The target was a fimbrial-type adhesion domain-containing protein from Pseudomonadota: MPTQNVLLQDTPLGKFRGVGSTAGTKTFQVRIDNCPKGFNQISYKLSPVGGVIAGSPGVLPLEAGSTVSGVSIRITDSQGAPAAFDTATKVEGYDKEAGGSYSIPMQASYIQTDATMKPGTVKGSLNVVLEYQ

The starting binder was an antibody Fv: VH: EVQLQESGPSLVKPSQTLSLTCSVTGDSISSNNISWIRKFPGNKLEYMGYIEGGGNTKYHPSLKSRISITRDTSKNQHYLQLSSVTTEDTATYYCANNYLNYWGEGTLVTVSA VL: DIVLTQSPATLSVTPGDSVSLSCRASQSVGIFLHWYQQKSHESPRLLIKYASTSVSGIPSRFSGSGSGTDFTLSINSVETEDFGMYFCQQTYGFIVTFGGGTKLEIK

Predicted structure:
Amino acid sequence: MPTQNVLLQDTPLGKFRGVGSTAGTKTFQVRIDNCPKGFNQISYKLSPVGGVIAGSPGVLPLEAGSTVSGVSIRITDSQGAPAAFDTATKVEGYDKEAGGSYSIPMQASYIQTDATMKPGTVKGSLNVVLEYQ
Amino acid sequence: EVQLQESGPSLVKPSQTLSLTCSVTGDSISSNNISWIRKFPGNKLEYMGYIEGGGNTKYHPSLKSRISITRDTSKNQHYLQLSSVTTEDTATYYCANNYLNYWGEGTLVTVSA
Amino acid sequence: DIVLTQSPATLSVTPGDSVSLSCRASQSVGIFLHWYQQKSHESPRLLIKYASTSVSGIPSRFSGSGSGTDFTLSINSVETEDFGMYFCQQTYGFIVTFGGGTKLEIK
């Protein structure tokens, strides 16, 4: 799949209200293009680059070169539920006869992960892995 | 796929600092995202903390005053230091990737006078 | 910390039996509950993630169920290689915790 970039706006540390609080939520679409016709279903998995940070539902590990401390990025579905990484989720509306392109709405937020925070750059990545049945 | 191996002394005296090394092979992203876990006598597991690709660490609150997790990216090695140990720190120590699906073999550290 | 209570502490079975192992959380963890097997002199092995999601390479006789506070690991037709320790683990809280374990032994 082609690379998608999601840019979150700079967010002051004063917006965080304790460990687990989020700020700077942005909606985005995971685009799944050129799906082949003829399968019974297609599913996607979200696989964070660098693994899953233990004890942090939906939170991406920060890439090397990030300079922030005590803040990370949380991925949720459109209803705000934390992503369950490496779990197959059906692409709703797949047309077996036509295939096509699909968009999955999601959210990304900054999340406070420690009581002590230092400002800095924040970058995380995840892969979208498709499964066909 | 990630291969991990713990090394260090098997015996440490009370009040000293326990120091362990985790040697990691695999892709560089997996090698930079490492957790430490210990298993006490009686089969109780404790997640001690982690370091991530950006260099940030997170520690179990009960250990926060005594623990340090560091790394040397040029050697693909991670280091655990636990200061002021007591006999209650006797355990088998593991390093693992942050998915916790690749674990080292573990190393038993006994704290005894 | 979120406390995970596993029961029974020991479960003695004959190969071929089907068994269920319980894990109860002190507060809701949603589906962020995982199961591990650890045989003697081995490292833990991930069996089930996110309460019920199968892990590649794990025999289909292992299955998980539950959400919130009550979770079950089921083993249909226990085989001799299945004897050992079983741990649940939660990753909902910012501090990962494990259950005390259930020992599955031959009897």

The site centred on a target loop running from G50 to P57, together with P61 to A64, P82 to T87, and a patch including V19, G20 and T113. Binder residues carry the prefix H: or L: for the heavy or light chain, target residues carry none, and numbering is sequential along each chain. Every structure and binding effect described here was computed, not measured. Each mutant was compared with the parent sequence, meaning the best design up to that point.

The predicted effect of L:Y92S on affinity was negligible. The CDR-L3 tyrosine only grazed target G55 and P57, and serine did the same, which suggested that the ring contributed little. The parent sequence kept its tyrosine.

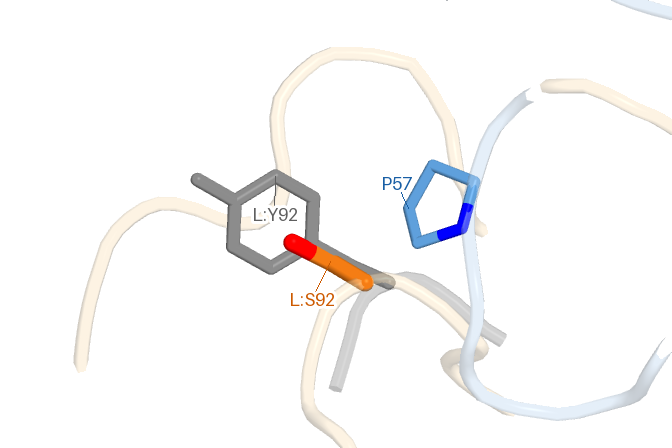
L:Y92S is shown near target P57, with the old side chain gray, the new one orange and the target blue. Only one of the repeated predictions is pictured each time, with dashes for its possible hydrogen bonds; the text goes by what most predictions agree on, which may be fewer bonds.

In the presence of H:K58I, modelled binding appeared diminished. The CDR-H2 lysine had hydrogen-bonded to the backbone of target T113, whereas the mutant could not be placed reliably on the target. Isoleucine has no side-chain donor, so loss of that bond was a plausible cause. Lysine stayed.

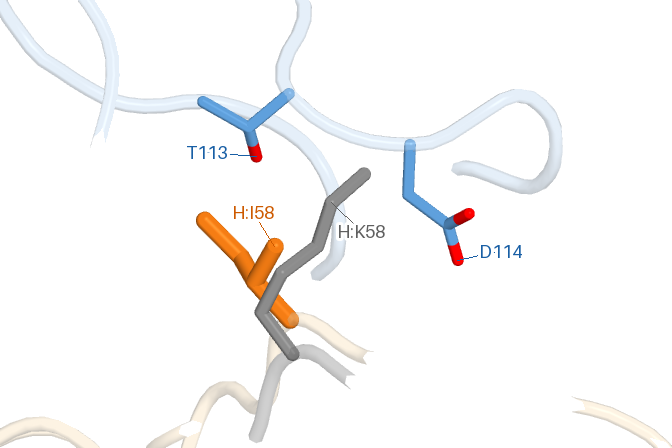
H:K58I is shown with target T113 and D114.

H:G54E, applied to this binder, yielded a looser predicted complex. The CDR-H2 glycine had made a backbone-to-backbone hydrogen bond with target L62, and the mutant gave no trustworthy binding geometry for comparison. A negative charge near target E63 may have been unfavorable. The substitution was dropped.

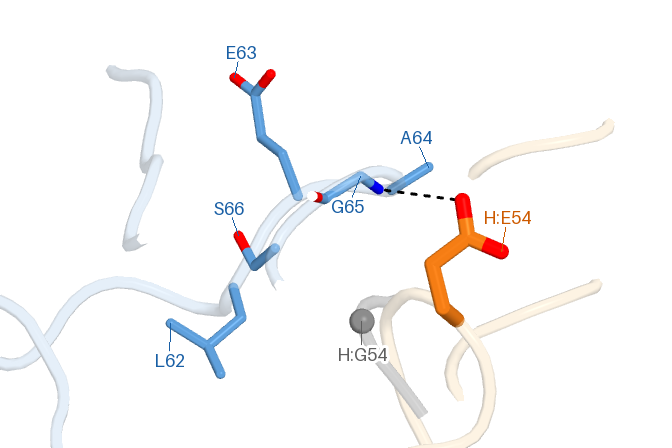
H:G54E is shown with target L62 through S66.

H:N98A yielded a binder expected to grip the target about as firmly as the parent sequence. The CDR-H3 asparagine brushed target G50, V52 and A54, and alanine made similarly faint contacts, adding G51. The amide seemed dispensable in this background, but removing it brought no advantage, so asparagine remained.

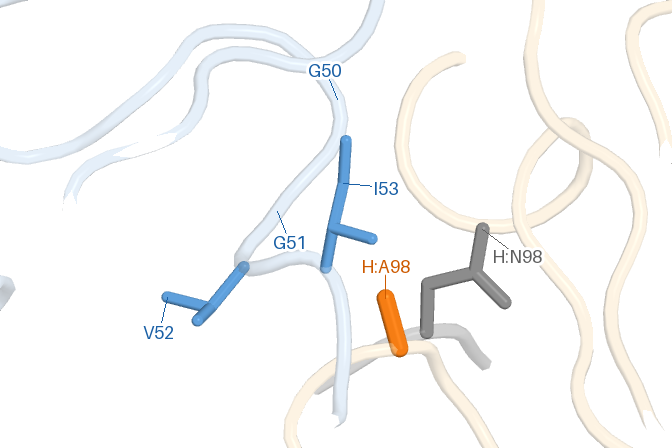
H:N98A is shown with target G50 through I53.

Introduced into the parent sequence, L:T91A produced a large gain in predicted binding. The CDR-L3 threonine had rested against target G55 and shared a backbone hydrogen bond with S56, while alanine only skimmed A54 through P57. Two backbone-to-backbone hydrogen bonds appeared elsewhere, joining H:Y99 to target V52 and L:G93 to target S56. Removing a branched side chain probably let the target loop settle better against both CDR3 loops. This mutant became the parent sequence.

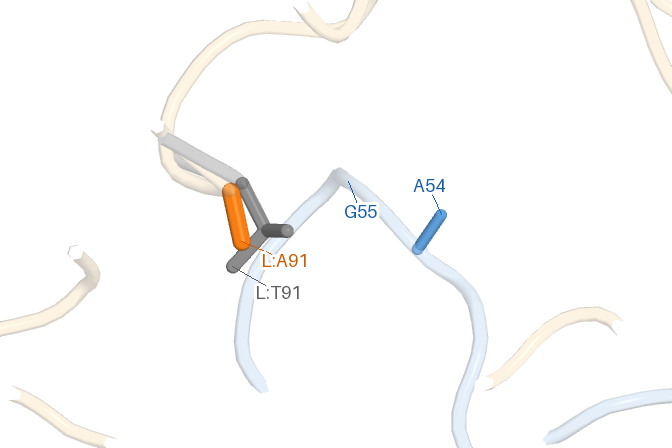
L:T91A is shown with target A54 and G55.

For L:V96L, essentially no effect on affinity was expected. Both side chains at this CDR-L3 position lay against target A54. With leucine, however, the backbone hydrogen bonds from H:N98 to A54 and H:Y99 to V52 disappeared, as did the contact between H:L100 and A54. The contacts did not explain why these losses cost so little. Valine was retained.

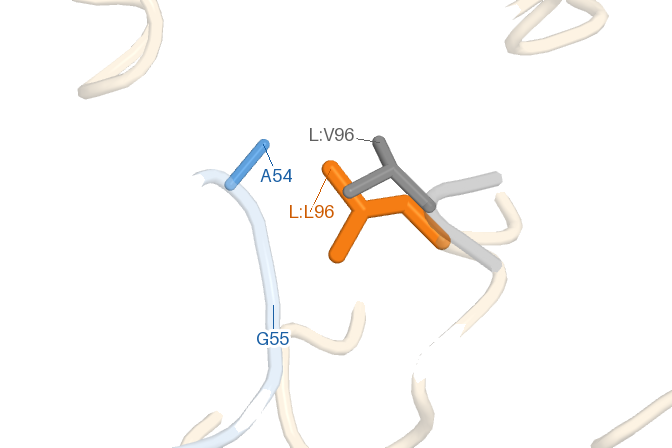
L:V96L is shown with target A54 and G55.

With H:G54I present, computed binding appeared enhanced. In the current parent sequence, glycine had only marginal contact with target L62, E63 and S66, and isoleucine packed against all three. L:F32 also gained contact with target P82, and L:F94 with I111. Since glutamate had fared worse here, the benefit probably came from nonpolar surface rather than size alone, although the two were tested in different backgrounds. H:G54I was carried forward.

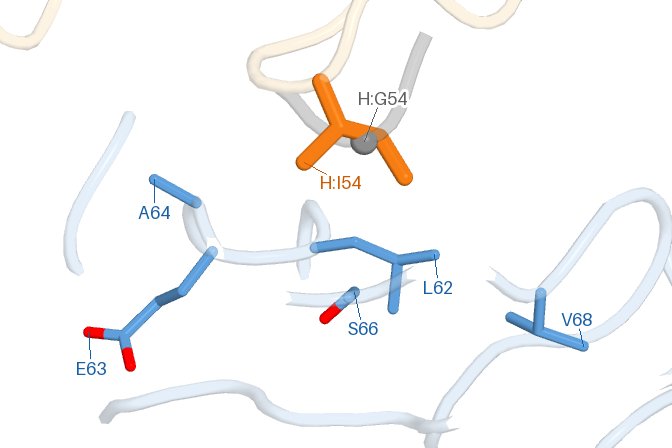
H:G54I is shown with target L62, E63, A64, S66 and V68.

H:E52H yielded a binder predicted to be roughly equivalent to the parent sequence. The CDR-H2 glutamate lightly touched target P61 and L62, whereas histidine sat against I53 and P61. H:I54 also reached target A64, and L:F32 reached A83. These added contacts brought no clear benefit, and glutamate stayed.

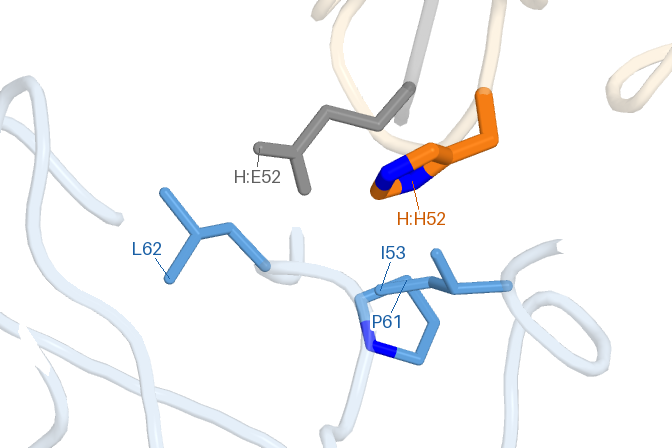
H:E52H is shown with target I53, P61 and L62.

H:I29V gave a binder modelled to hold the target about as firmly as before. Shortening this CDR-H1 side chain removed its packing against target G50 and left it without a consistent partner, while L:F94 lost contact with I111. Neither contact seemed essential. The parent sequence was unchanged.

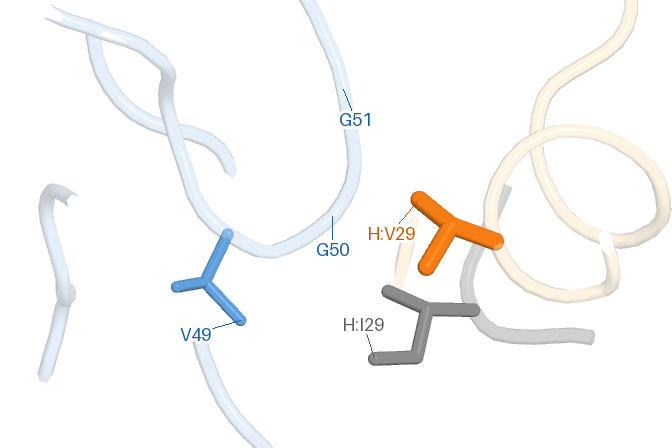
H:I29V is shown with target V49, G50 and G51.

Introduced into the parent sequence, H:N33V produced a large gain in computed binding. The CDR-H1 asparagine had hydrogen-bonded to the backbone of target G50. Valine instead nestled against G51, V52 and I53, and L:F32 gained contact with target A83. Burying an amide means stripping away its water, a cost that a hydrogen bond may not repay, so a compact hydrophobic residue probably suited this nonpolar stretch better. H:N33V joined the parent sequence.

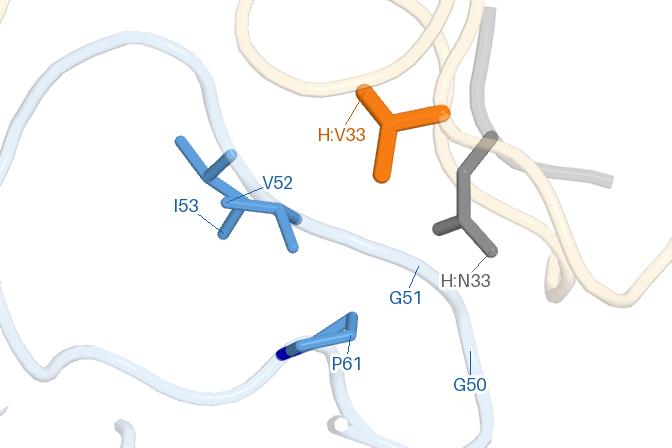
H:N33V is shown with target G50 through I53 and P61.

The expected effect of H:N32S on affinity was negligible. Asparagine and serine both made only glancing contact with target G50 and G51. Although adjacent to H:V33, this CDR-H1 position appeared peripheral, and the substitution was not kept.

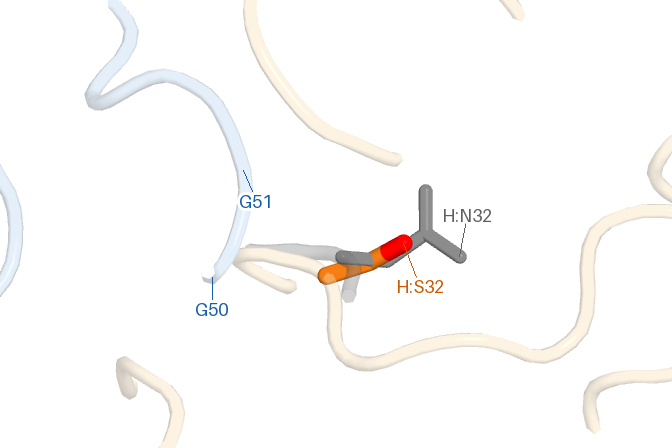
H:N32S is shown with target G50 and G51.

In the presence of L:F94W, predicted binding appeared unaffected. The CDR-L3 phenylalanine covered target V19, G20, S56 and T113. Tryptophan exchanged G20 for I111 and kept the others, while L:F32 lost its packing against A83. The patch seemed to accept either aromatic residue, and phenylalanine remained.

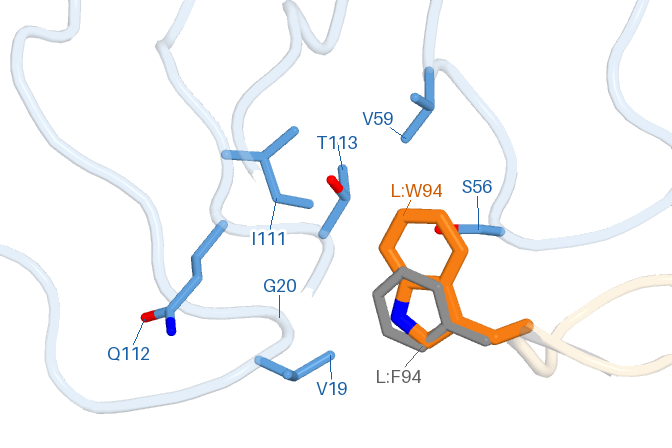
L:F94W is shown with target residues including V19, G20, S56, I111 and T113.

H:S31R, applied to this binder, left its modelled affinity about the same. The CDR-H1 serine skirted target G50 and G51, and arginine added only a faint touch on V49. The long, charged side chain formed no salt bridge with the target, which may explain why it added nothing. Serine was kept.

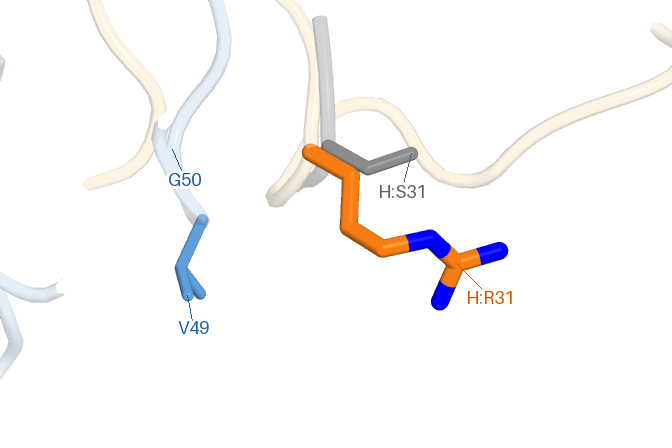
H:S31R is shown with target V49 and G50.

H:N98H yielded a binder predicted to grip the target far less firmly than the parent sequence. By now the CDR-H3 asparagine lay against target G51 and V52 and hydrogen-bonded to the V52 backbone. Histidine preserved those contacts, but H:V33 lost its packing against I53. Alanine had been tolerated in an earlier background, so crowding by the larger ring was a reasonable inference, though the contacts did not fully account for so large a loss. Asparagine stayed.

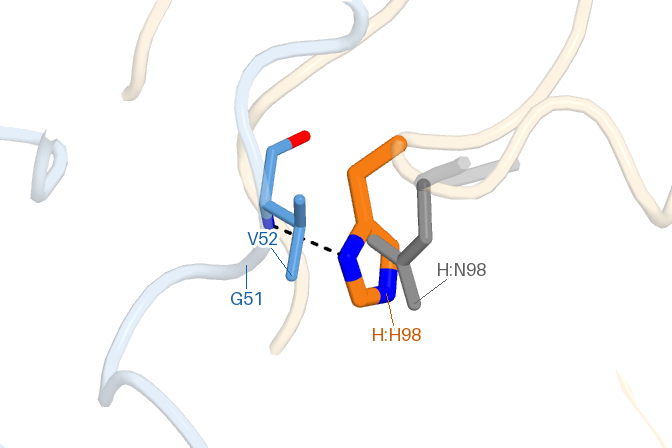
H:N98H is shown with target G51 and V52.

The best design overall was L:T91A + H:G54I + H:N33V, predicted to bind far better than the starting Fv: VH: EVQLQESGPSLVKPSQTLSLTCSVTGDSISSNVISWIRKFPGNKLEYMGYIEGIGNTKYHPSLKSRISITRDTSKNQHYLQLSSVTTEDTATYYCANNYLNYWGEGTLVTVSA VL: DIVLTQSPATLSVTPGDSVSLSCRASQSVGIFLHWYQQKSHESPRLLIKYASTSVSGIPSRFSGSGSGTDFTLSINSVETEDFGMYFCQQAYGFIVTFGGGTKLEIK

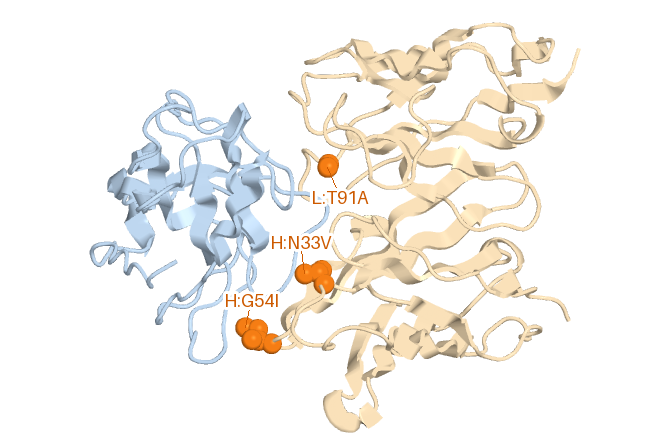
The final complex is shown with the target pale blue, the binder pale orange and the side chains that differ from the start as orange spheres.

The predictions favored a close, largely nonpolar fit around the target's G50 to P57 loop. That meant a compact hydrophobic residue at H:33 against G51 to I53, and a small residue at L:91, which apparently left room for backbone pairing nearby. They also favored an aliphatic side chain at H:54 against target L62, lysine at H:58 bonding to the T113 backbone, and an aromatic ring at L:94 over V19, S56 and T113.

In the final model, H:N98 and H:Y99 held target V52, while H:Y47, H:L100 and L:V96 surrounded A54. L:F32, L:K49 and L:Y50 engaged the P82 to T87 loop, although these three positions were never varied.

The predictions disfavored glutamate at H:54, isoleucine at H:58 and especially histidine at H:98. The substitutions tried at the peripheral positions H:29, H:31, H:32 and L:92 made little difference, and extra contacts alone, as with histidine at H:52, did not ensure tighter predicted binding.